User: What surface of the Rhizobium TIGR01244 family phosphatase does this nanobody cover?

Target: MHRILPPKEPQMSIRSIDPSFHVTSQIKPSQLREIAELGFKTVICMRPDKEGFLQPSFEEVEEAARGAGLEAHYLPVIPGSISFDQARQLKELLANQSGPILAYCASGMRCVAAYDLAKRA

Starting nanobody: DVQLVESGGGLVQPGGSLRLSCAYSGSISYLFSMDWYRQAPGKERELVAGIDFGVVLGADSTNYADSVKGRFTISRDSAKNTVYLQMNSLKPEDTAVYYCNANAVSGGKEGSYWGQGTQVTVSS

A model of the two together, with the target as the first chain:
Amino acid sequence: MHRILPPKEPQMSIRSIDPSFHVTSQIKPSQLREIAELGFKTVICMRPDKEGFLQPSFEEVEEAARGAGLEAHYLPVIPGSISFDQARQLKELLANQSGPILAYCASGMRCVAAYDLAKRA
Amino acid sequence: DVQLVESGGGLVQPGGSLRLSCAYSGSISYLFSMDWYRQAPGKERELVAGIDFGVVLGADSTNYADSVKGRFTISRDSAKNTVYLQMNSLKPEDTAVYYCNANAVSGGKEGSYWGQGTQVTVSS
Repeated sequence: MHRILPPKEPQMSIRSIDPSFHVTSQIKPSQLREIAELGFKTVICMRPDKEGFLQPSFEEVEEAARGAGLEAHYLPVIPGSISFDQARQLKELLANQSGPILAYCASGMRCVAAYDLAKRA
Repeated sequence: DVQLVESGGGLVQPGGSLRLSCAYSGSISYLFSMDWYRQAPGKERELVAGIDFGVVLGADSTNYADSVKGRFTISRDSAKNTVYLQMNSLKPEDTAVYYCNANAVSGGKEGSYWGQGTQVTVSS
């Protein structure tokens, strides 16, 4: 059982959906080291690139994740529009990861919706 | 689906108190936040108070409009599936229809859900 330490300061709004799956709002590349220190092993980006003003690209997040020893995966979802194929892809990622996952989008709500569907896929 | 039922509104004298309740029910996979809004006649709906669930790994976070800070308190009772708005030191300018809003995931879909509102009248 993996344990996630609470952040020292409330700079990231991390919501625990279950012990293996957590969600948060948009992250910055500079936060990946802290994410690793909290005990996460995998980040999943569910926010399409260029969705928001000054949004870090997935490539930038992926590079920072690699530097922090984290896996990073890109599974972009348009709000309210998750497909069965995307839910299945998330289910496969969940089955193949070796530790707790932090998924993000703009607010985290999209990630929870995708997780809810993946559990039924 | 998600259903919200507000209660506790009514007529009260200036300086009085009321407690509003918002009972939520339905198929909820995850409840992100509950907010109270109000709308006075001829005005736009405005946020009054909000509670975000589990923001810091399970801790709730509350926020308030400046006009109600120190007078209003939002809280929840998870066992009763209810969010409250305790309204103290009421003023005539607090007169409005008060609406409960929930941001939640239900059936794999994020959504924003509203109650029908409850009238609060502070007599001058």

Advisor: It covers a strand and loop near the target's N terminus, together with a helix near its C terminus. Every structure and binding outcome here comes from computation, not experiment. Numbering is sequential along each chain, and each round builds on the parent sequence, the best design so far.

User: What happens with V to I at position 55 plus E to Y at position 110?

Advisor: Computed binding goes down sharply. In the parent sequence, binder V55 touches target S13 and shares a backbone hydrogen bond with I14, while binder E110 rests against target M109. The variant cannot be placed reliably, so neither mutation can be singled out.

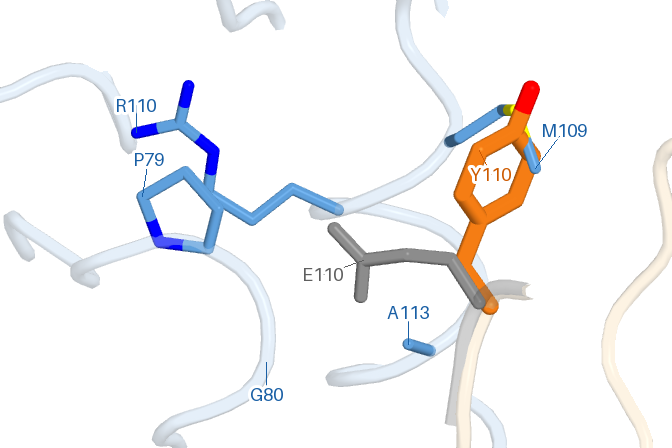
E to Y at position 110, overlaid on the parent pose near target M109 and R110, with the old side chain gray, the new one orange and target residues blue. These views use one predicted model apiece and draw its polar contacts as dashes; the text goes by what most predictions agree on, which may be fewer bonds.

User: And S to F at position 29?

Advisor: Predicted affinity increases greatly, and this becomes the parent sequence. In CDR1, serine contacts only target D116, with a hydrogen bond. Phenylalanine reaches target I17, V112, Y115, D116 and K119. Burying the ring among these side chains probably outweighs losing that bond, as well as binder L57's contact with target I4 and backbone bond to I14.

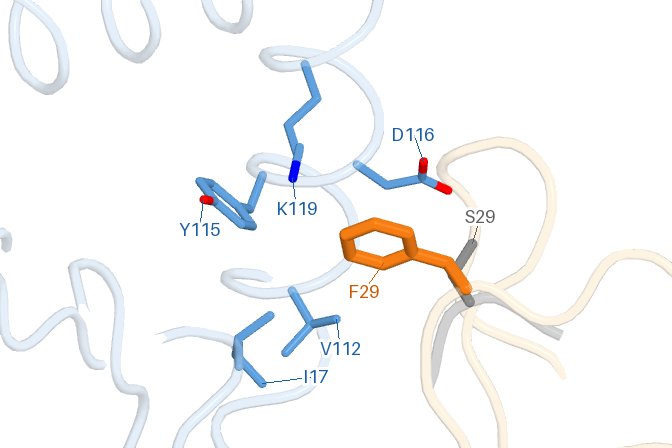
S to F at position 29, with target I17, V112, Y115, D116 and K119.

User: What about Y to G at position 30 with L to N at position 57?

Advisor: The pair is predicted to be strongly deleterious and gives no dependable pose. Binder Y30 lies against target R15, I17 and V112, whereas binder L57 has no stable contact. Removing the ring is a plausible cause, though this round does not isolate it.

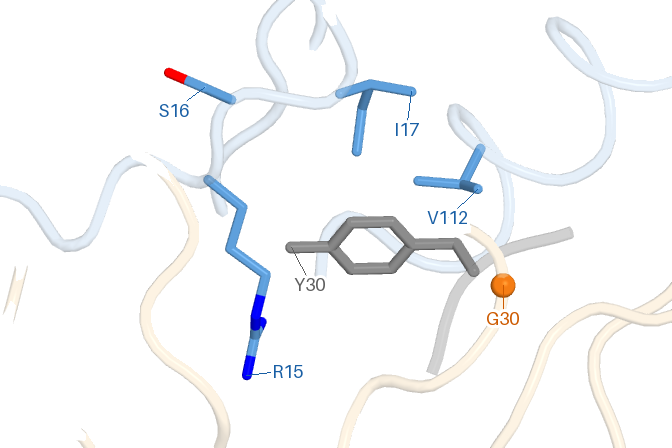
Y to G at position 30, overlaid on the parent pose near target R15, I17 and V112.

User: How about S to A at position 106 with E to Y at position 110?

Advisor: The predicted effect is strongly negative, and the variant's placement is uncertain. In the parent's CDR3, S106 only grazes target D116, but E110 contacts target M109 and R110 and hydrogen bonds to the latter's backbone. Both rounds with this tyrosine fare badly, which casts suspicion on it, although it never appears alone.

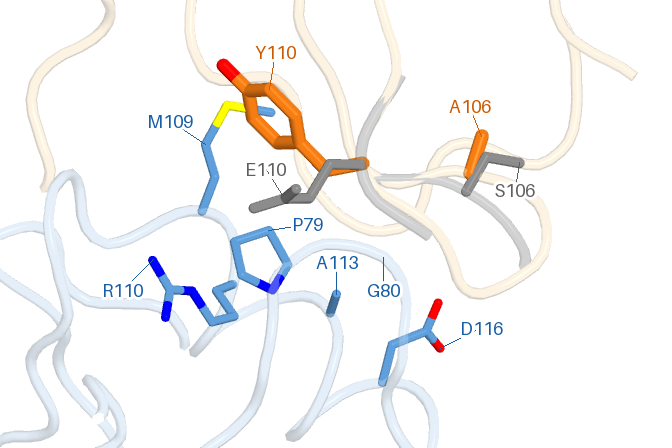
S to A at position 106 and E to Y at position 110, overlaid on the parent pose near target M109, R110 and D116.

User: What does S to R at position 106 do?

Advisor: Predicted affinity decreases. Like serine, arginine merely brushes target D116, forming no salt bridge despite its opposite charge. The contacts do not explain the drop.

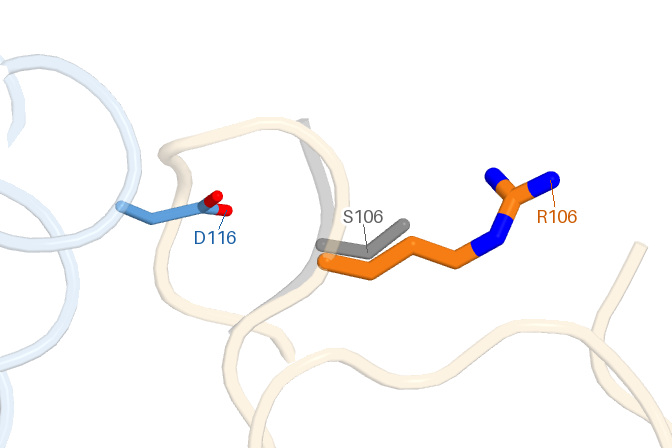
S to R at position 106, with target D116.

User: And F to R at position 29?

Advisor: This is computed to be unfavorable, so F29 stays. Arginine forms a salt bridge with target D116 but gives up the ring's other partners. Binder V105 and G108 also lose their hold on D116, while binder V105 gains target M109 and binder E110 gains target P79. Broad nonpolar contact seems worth more here than a charge pair.

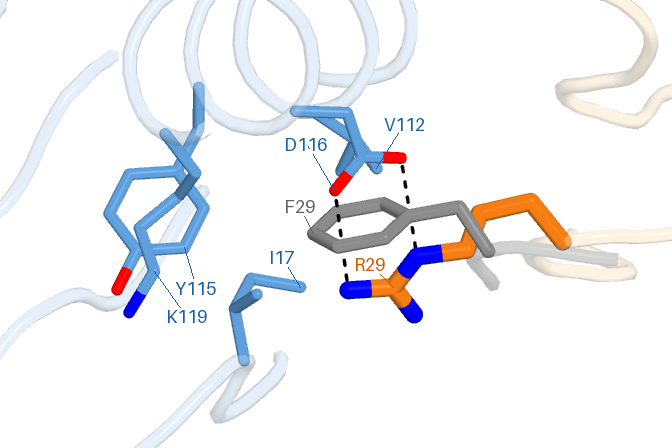
F to R at position 29, with target I17, V112, Y115, D116 and K119.

User: What follows from L to E at position 57?

Advisor: Computed binding goes down steeply. Neither residue holds a lasting target contact from this CDR2 position, so the contacts offer no explanation.

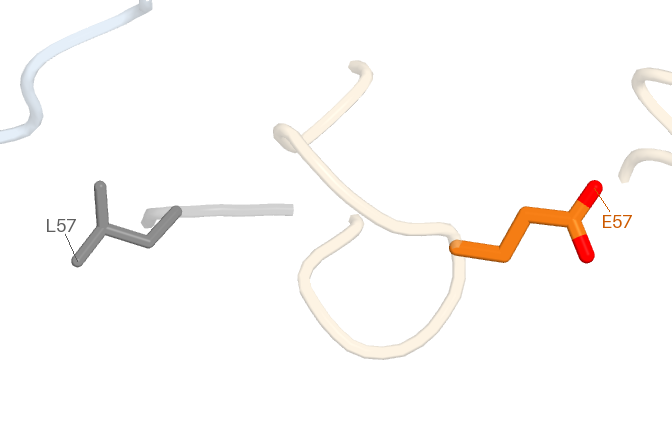
L to E at position 57, with the parent overlaid on the new pose and no target residue close enough to draw.

User: And F to L at position 32?

Advisor: Predicted affinity decreases greatly. In CDR1, phenylalanine sits against target R15, G108, M109 and V112. Leucine keeps R15 and M109 and makes a backbone hydrogen bond to R15, but misses the other two. It is probably too small to fill the space between strand and helix.

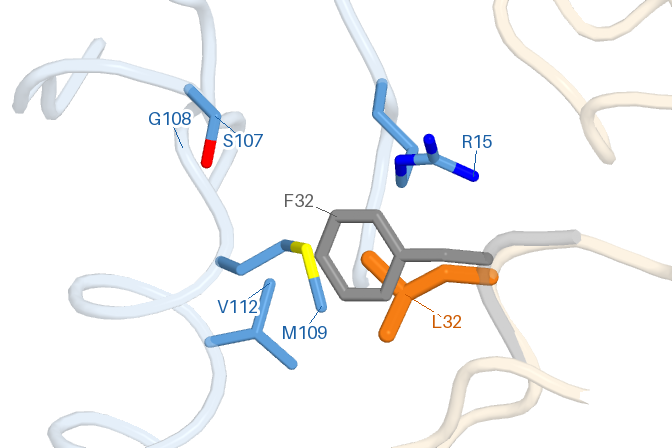
F to L at position 32, with target R15, G108, M109 and V112.

User: What about Y to I at position 30 with G to D at position 107?

Advisor: Together they are computed to be highly unfavorable, with no trustworthy pose. Isoleucine may not replace the tyrosine ring against target R15, I17 and V112. Binder G107 skims target D116 and R120, so aspartate might also be repelled by D116. Either mutation could be responsible.

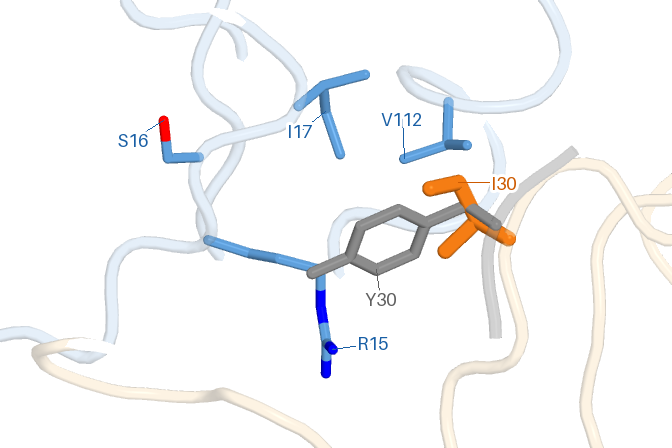
Y to I at position 30, with target R15, S16, I17 and V112.

User: How do N to Y at position 103 and G to F at position 107 fare?

Advisor: Their predicted effect is strongly negative. Both positions go from glancing to firmer contact: binder Y103 leans on target M109, and binder F107 meets target R120 and makes a backbone hydrogen bond to D116. However, binder F32 loses target G108. The added CDR3 bulk may disturb the fit nearby.

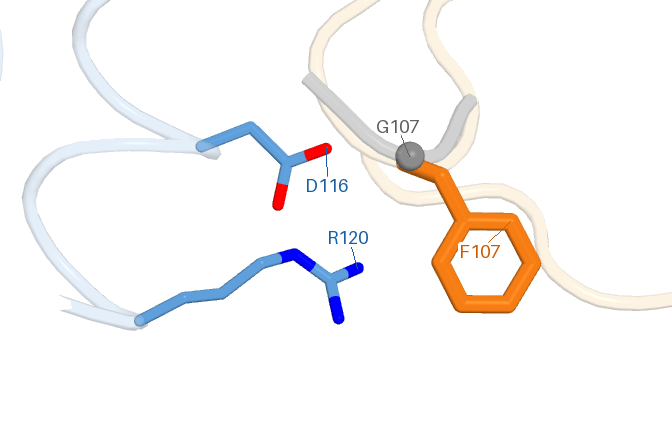
G to F at position 107, with target D116 and R120.

User: And L to I at position 57?

Advisor: Computed binding goes up, and the mutation joins F29 in the parent sequence. Where leucine has no persistent contact, isoleucine nestles against target I14 and L38 and shares a backbone hydrogen bond with I14. Binder D52 gains a salt bridge with target R15, and binder G54 a backbone bond with target S16. Beta-branched residues favor extended backbones, which may help align CDR2 with the target strand.

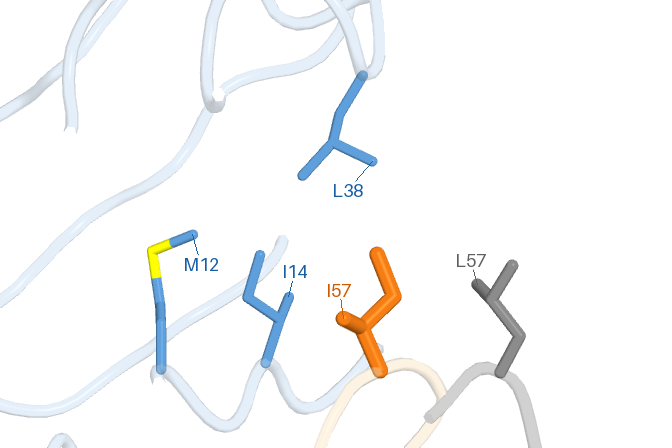
L to I at position 57, with the parent overlaid on the new pose near target M12, I14 and L38.

User: What about F to W at position 32 with N to E at position 103?

Advisor: The pair is predicted to be beneficial, and both carry forward. Tryptophan keeps phenylalanine's contacts and adds target V23 and S107. Binder position 103 touches target M109 before and after, and binder V105 now reaches it too. A larger ring filling the site would fit the leucine result, but the credit cannot be divided between these mutations.

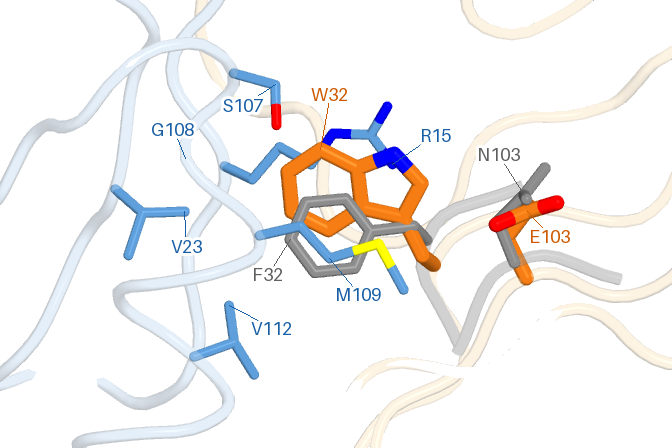
F to W at position 32 and N to E at position 103, with target R15, V23, S107, M109 and V112.

User: What does G to S at position 107 do?

Advisor: It is predicted to be neutral, so glycine stays. Faint contacts with target D116, L117 and R120 give way to a backbone hydrogen bond to D116, with no evident net gain.

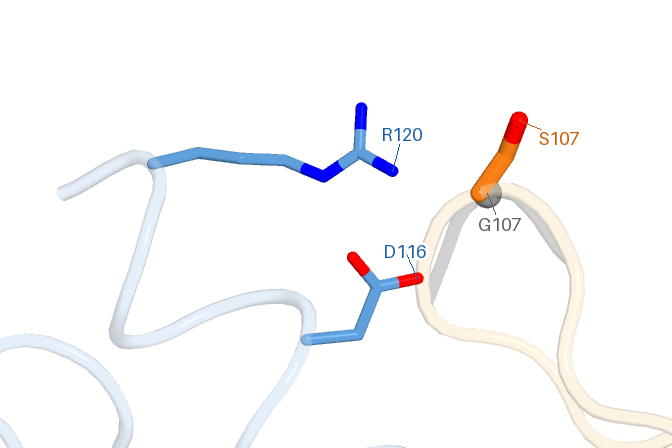
G to S at position 107, with target D116 and R120.

User: And G to A at position 108?

Advisor: Predicted affinity decreases. Alanine keeps the backbone hydrogen bond to target D116 and adds contact with D116 and L117, but binder V105 loses target M109. Even a methyl group may shift this part of CDR3.

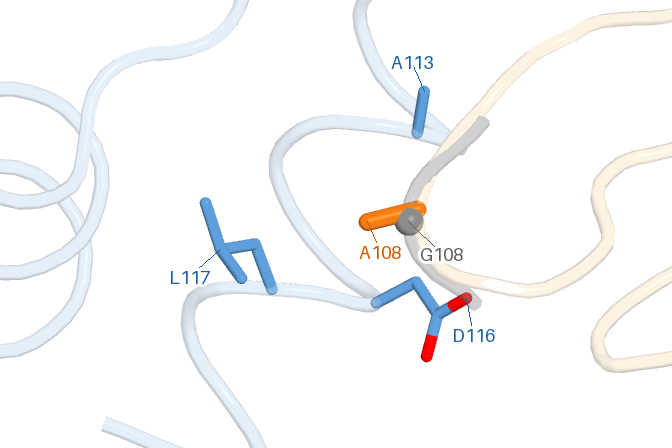
G to A at position 108, with target A113, D116 and L117.

User: How about A to T at position 59 with V to R at position 105?

Advisor: Computed binding goes down a long way, and no reliable pose emerges. Binder A59 hardly meets target S13, whereas binder V105 sits against target M109, V112, A113 and D116. A long, charged arginine probably suits that largely nonpolar patch poorly, though the threonine may contribute.

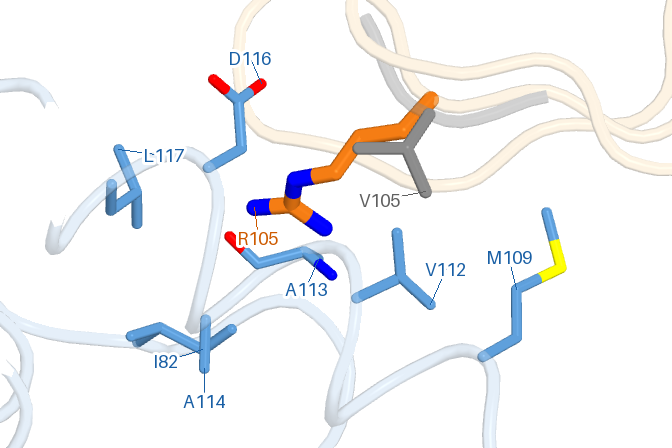
V to R at position 105, overlaid on the parent pose near target M109, V112, A113 and D116.

User: Which design comes out best, and what does this target want?

Advisor: The best carries F29, W32, I57 and E103, and its predicted binding is far better than the starting design's, with a confidently modelled interface.

Best design: DVQLVESGGGLVQPGGSLRLSCAYSGSIFYLWSMDWYRQAPGKERELVAGIDFGVVIGADSTNYADSVKGRFTISRDSAKNTVYLQMNSLKPEDTAVYYCNAEAVSGGKEGSYWGQGTQVTVSS

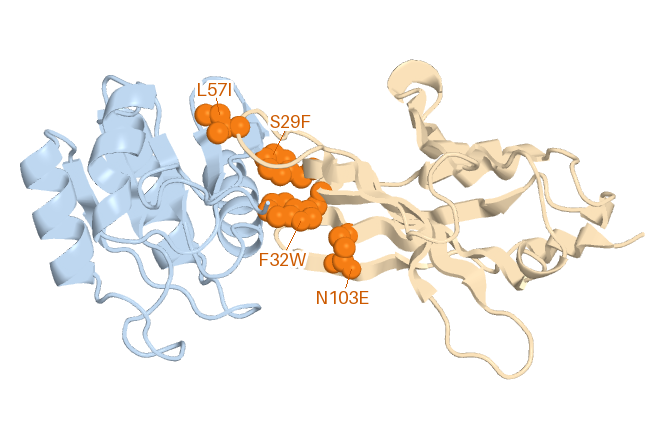
The final complex, with the target pale blue, the binder pale orange and side chains that differ from the start as orange spheres.

The predictions favor aromatic residues in CDR1: F29 against target I17, V112 and Y115, Y30 against I17 and V112, and W32 between R15 and M109, accompanied by binder E103. In CDR2, they favor nonpolar, branched I57 beside target I14 and L38, backbone pairing with I14 and S16, and binder D52 opposite target R15. In CDR3, they favor keeping compact V105 on the helix, G108 bonded to target D116, and E110 against target M109 and R110.

They disfavor replacing the CDR1 rings with smaller or charged side chains, putting glutamate at binder position 57, and adding bulky groups to CDR3. A new contact seems to help little if it displaces a good existing fit.